Biochemist: The target is a cysteine methyltransferase from Actinomyces, or possibly one domain of it: MHTLTPRLANAVARSREVLVDAAAHREVVTYGELSALIGGAVLPRHMGPLLHMLGHDCAARGEPQLPALVVNRSTGEVGTPDDAWAAPERAACWEHWARD

The starting design is an 85-residue minibinder: SLELRLVDDNGMELTMILTEDNSGDEPTYRMEMETRNLKTGRVLRSIHEYTDESDFAFNREEILSMPFPVDGEIITLAEYMARVQ

How does it sit?

Structural biologist: Its strands and first helix cover the target's R45 to A60 stretch. Binder T35 and S46 hydrogen-bond to target H52, binder D55 forms a salt bridge with target R45, and several binder side chains gather around target P49. All structures and binding effects here are predictions, not measurements.

Biochemist: What does the binder substitution M66D do?

Structural biologist: M66, in a loop, rests against target P49 and M53. Predicted binding is greatly reduced, and the mutant has no reliable placement. Burying a carboxylate against that nonpolar patch is probably costly.

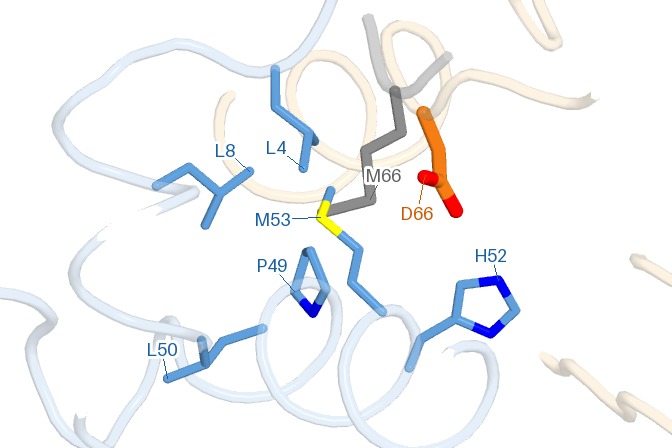
M66D near target P49 and M53, with the old side chain gray, the new one orange and target residues blue. Each close-up shows one of several predicted models, with close polar atoms joined by dashes; the text counts only contacts that most of the models share.

Biochemist: And I63K, in the first helix?

Structural biologist: I63 also touches target P49. The mutant is a far poorer predicted binder, with an uncertain pose. This patch seems to suit a positive charge no better.

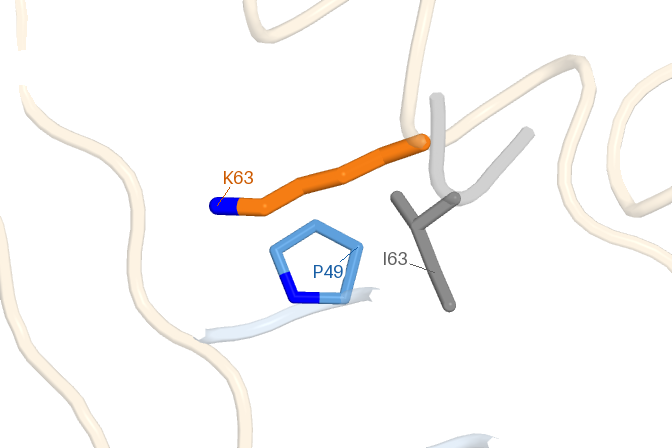
I63K beside target P49.

Biochemist: What about D8S?

Structural biologist: D8, on the first strand, only grazes target H56. The mutant badly underperforms in silico and finds no dependable pose. So faint a contact doesn't explain the loss.

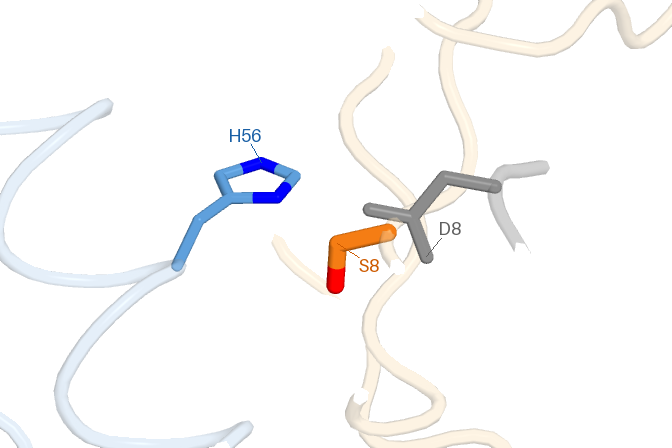
D8S overlaid on the earlier pose, near target H56.

Biochemist: How does E62L fare?

Structural biologist: E62, in the first helix, lies against target L8 and P49. Predicted binding is greatly improved, making this the current lead. The binder shifts, with L62 meeting target L8 and L50 and binder L14 reaching target M53, though binder L44 loses contacts. Leucine probably suits these nonpolar surroundings better than a charge does.

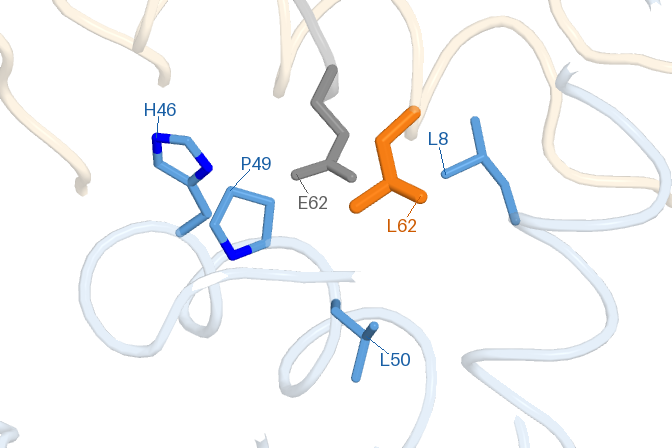
E62L among target L8, H46, P49 and L50.

Biochemist: Suppose L14F and H48Y are added together?

Structural biologist: L14, on the second strand, touches target M53, and H48, on the fourth, touches target G48 and P49. The mutant is a better predicted binder, so both substitutions stay. F14 now meets target H52, while Y48 keeps target G48. Ring-to-ring packing against the histidine may help, but the credit can't be divided.

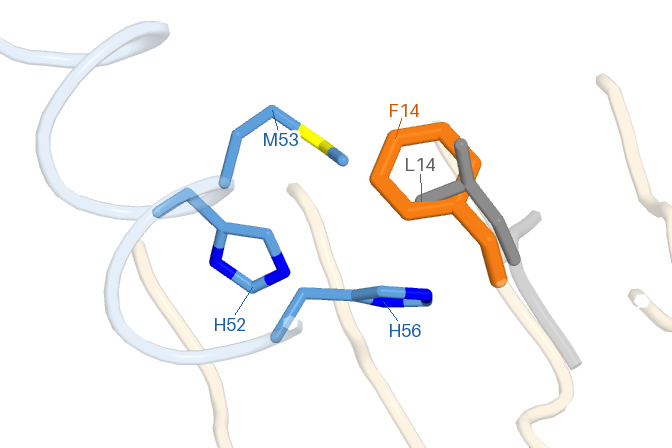
L14F with target H52, M53 and H56.

Biochemist: Then what does F14M do?

Structural biologist: It removes the ring lying against target H52. This is expected to be a much weaker binder. Methionine reaches target H52, M53 and H56, but the pose moves and binder D8 loses a hydrogen bond to H56. The rigid ring may seat the sheet better than a flexible chain.

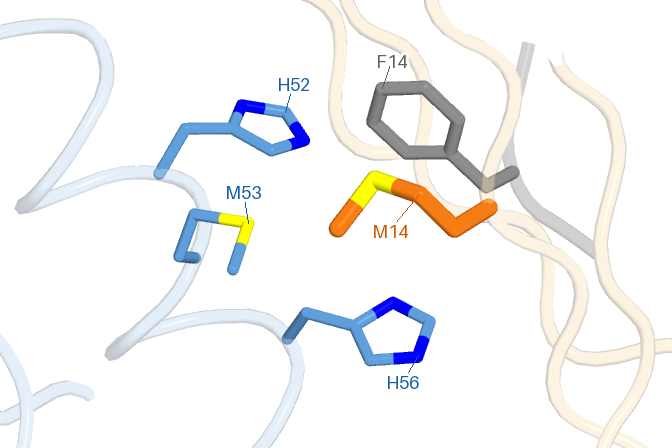
F14M with target H52, M53 and H56.

Biochemist: And F68R, on the fifth strand?

Structural biologist: F68 leans on target M53 and H56. Predicted binding is reduced. In a shifted pose, arginine meets target H2 instead, suggesting that it can't replace the ring on that surface.

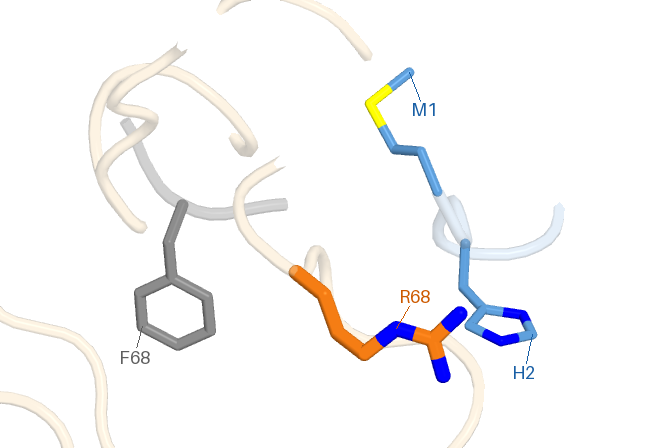
F68R near target M1 and H2, with the old binder overlaid on the new pose.

Biochemist: What happens with N59E?

Structural biologist: N59, in the first helix, contacts target H46 and P49. Predicted binding is essentially unchanged, so asparagine stays. Glutamate keeps both contacts and hydrogen-bonds to H46, but binder D55 loses its own bond there, perhaps an even trade.

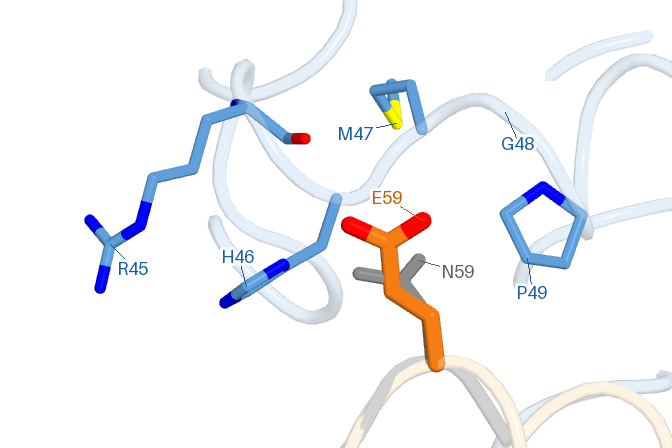
N59E beside target R45, H46 and P49.

Biochemist: How about I63A?

Structural biologist: In the current lead, I63 touches target P49 and M53. The mutant outperforms it in silico and takes its place. Alanine keeps only P49, while binder P67 gains target M53 and binder F58 gains target L4. Given the lysine result, a small, uncharged side chain may let its neighbours settle best.

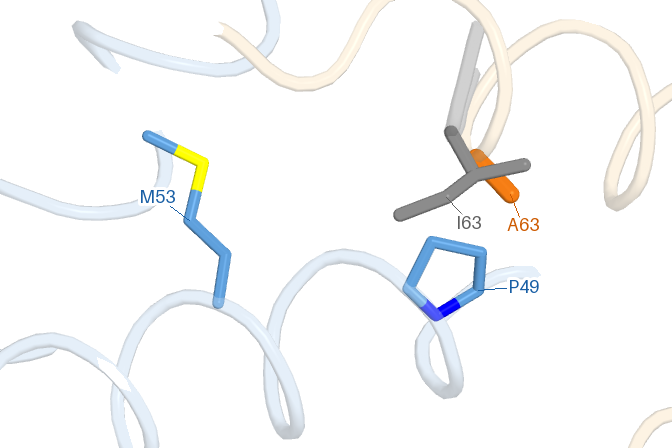
I63A with target P49 and M53.

Biochemist: What does L62Q change?

Structural biologist: L62 now sits against target H46 and P49. The mutant is a poorer predicted binder, and glutamine retains only P49. Both glutamate and glutamine trail leucine, so polarity, even without charge, looks unfavorable here.

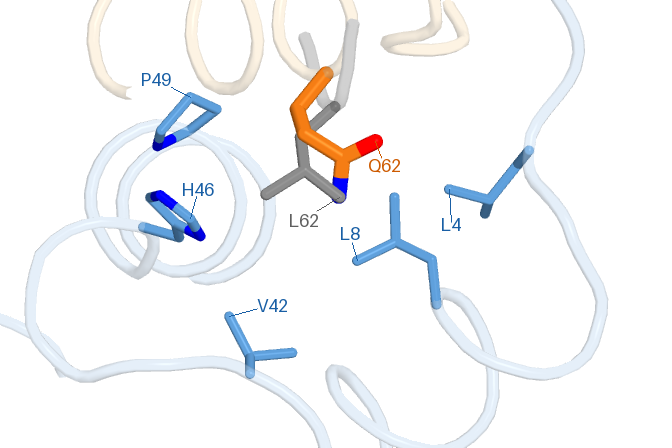
L62Q among target L4, L8, H46 and P49.

Biochemist: And F68Q?

Structural biologist: F68's partner at this point is target H56. Predicted binding is sharply reduced. The binder moves, and glutamine finds no lasting contact. Together with arginine, this suggests the position needs a nonpolar, perhaps aromatic, face.

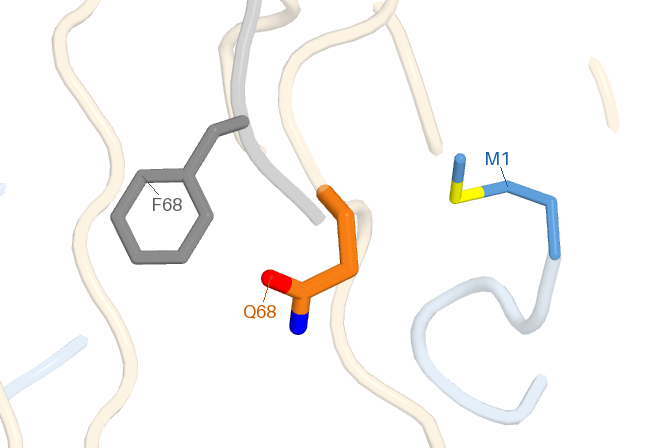
F68Q near target M1, with the old binder overlaid on the new pose.

Biochemist: What about Y48H with Y50F, both on the fourth strand?

Structural biologist: Binder Y48 covers target G48, and Y50 just brushes target R45. The pair is expected to make a far weaker binder. H48 touches target Y31, G48 and G79, hydrogen-bonding to G79's backbone, while F50 remains marginal. Binder M12 and L44 lose some contacts, which may matter, but neither substitution can be blamed alone.

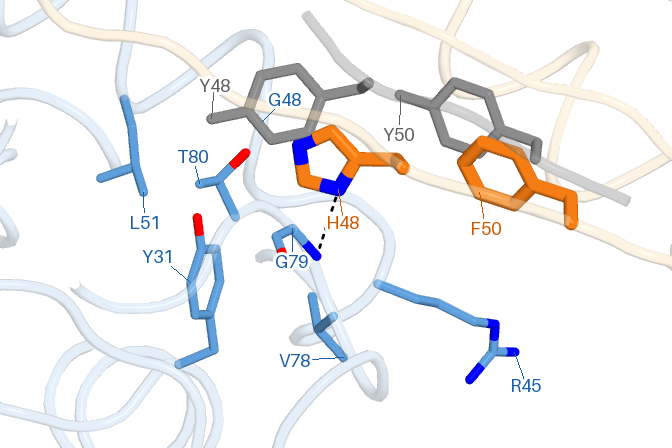
Y48H and Y50F with target Y31, R45, G48 and G79.

Biochemist: And L44S with S46Y, on the same strand?

Structural biologist: L44 lies against target H52, G55 and Q65, and S46 hydrogen-bonds to H52. This mutant underperforms in silico by a wide margin. S44 touches target W85, while Y46 meets target H52 and V78 without that bond. Lost leucine packing, the lost bond or tyrosine's bulk could each be responsible.

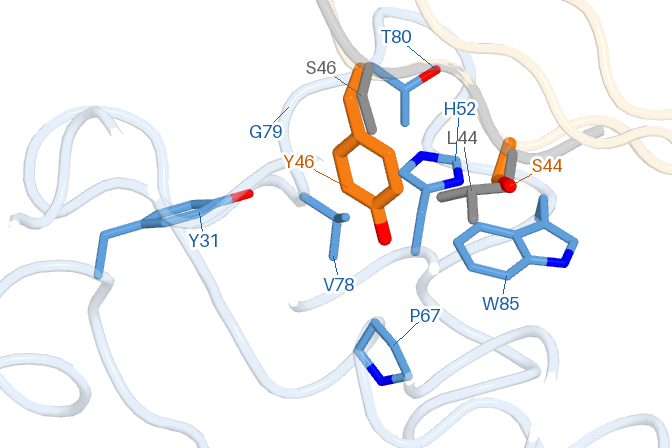
L44S and S46Y near target H52, V78 and W85, with the old binder overlaid on the new pose.

Biochemist: How does M33I do?

Structural biologist: M33, on the third strand, spans target P49 and H52. The result is a much poorer predicted binder. Isoleucine keeps only H52, so its shorter, branched chain probably lacks the reach.

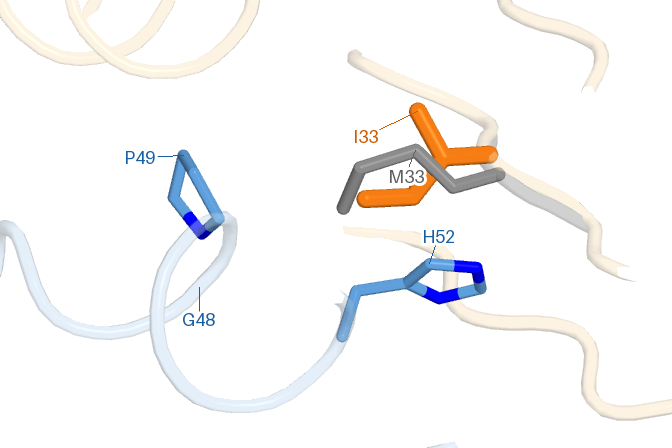
M33I beside target G48, P49 and H52.

Biochemist: What about its neighbours, with E34D and T35D together?

Structural biologist: E34 hardly reaches target H52, whereas T35 hydrogen-bonds to target H52 and H56. Predicted binding is heavily reduced, and no trustworthy pose emerges. Disrupting threonine's bridge between the histidines is a plausible cause, though the pair doesn't isolate it.

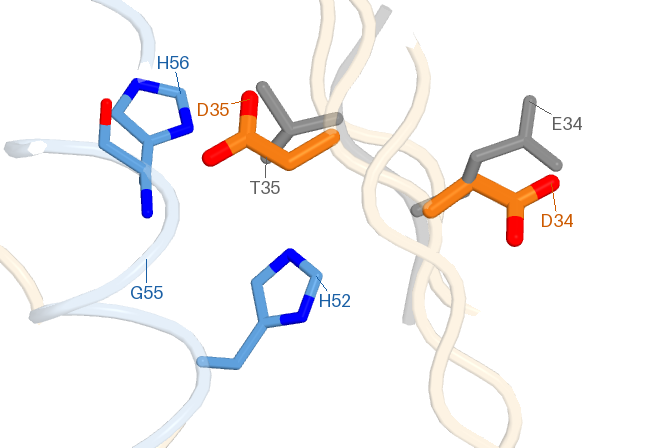
E34D and T35D overlaid on the earlier pose, near target H52, G55 and H56.

Biochemist: And T76I?

Structural biologist: T76, on the sixth strand, skims target H2 and T5. Predicted binding is about the same, and threonine stays. Isoleucine settles against T5, apparently too peripheral a contact to matter.

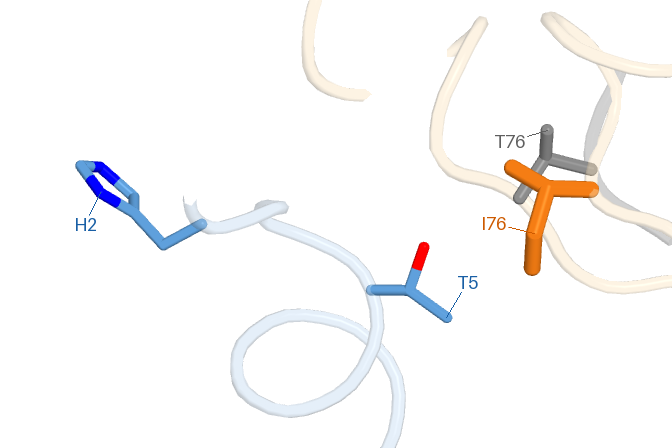
T76I with target H2 and T5.

Biochemist: What do L44I and F58E do together?

Structural biologist: L44 touches target H52, G55 and Q65, and F58, in the first helix, touches target L4 and H46. Predicted binding is roughly unchanged, so neither is kept. I44 retains only Q65, while E58 keeps H46 and forms a salt bridge with target R7. Gains and losses may cancel.

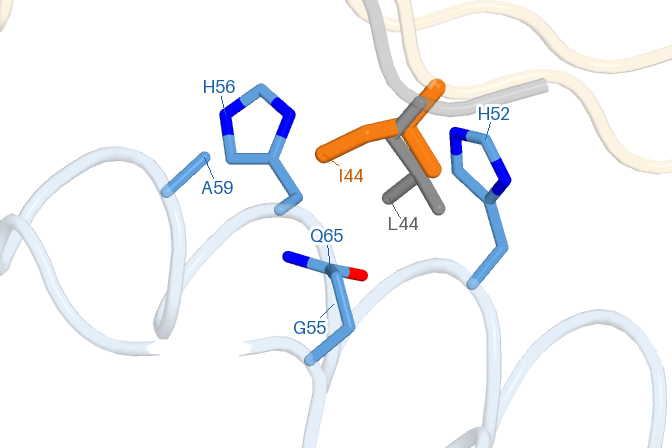
L44I near target H52, G55 and Q65.

Biochemist: Which design comes out best overall?

Structural biologist: The one carrying L14F, H48Y, E62L and I63A, a far better predicted binder than the start, with a confidently modelled interface: SLELRLVDDNGMEFTMILTEDNSGDEPTYRMEMETRNLKTGRVLRSIYEYTDESDFAFNRELALSMPFPVDGEIITLAEYMARVQ

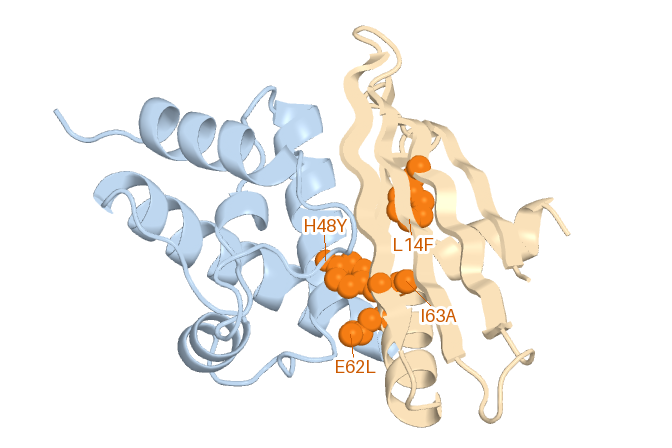
The final complex, with the target pale blue, the binder pale orange and side chains differing from the start as orange spheres.

Biochemist: So what does this target want from a binder?

Structural biologist: Around target P49 and M53, the predictions favor nonpolar binder residues of particular shapes: leucine at 62, a small alanine at 63, and methionines at 33 and 66. Target H52 and H56 are best served by rings at binder 14 and 68, probably supported by hydrogen bonds from binder D8, T35 and S46. Binder L44 and Y48 add packing, although they only change in paired substitutions, and binder D55 and R42 form salt bridges with target R45 and E89, respectively.

The predictions disfavor charge at binder 63 and 66, polar side chains at 62 and 68, and serine at 8. They also argue against treating nonpolar residues as interchangeable, since methionine at 14 and isoleucine at 33 both greatly reduce predicted binding.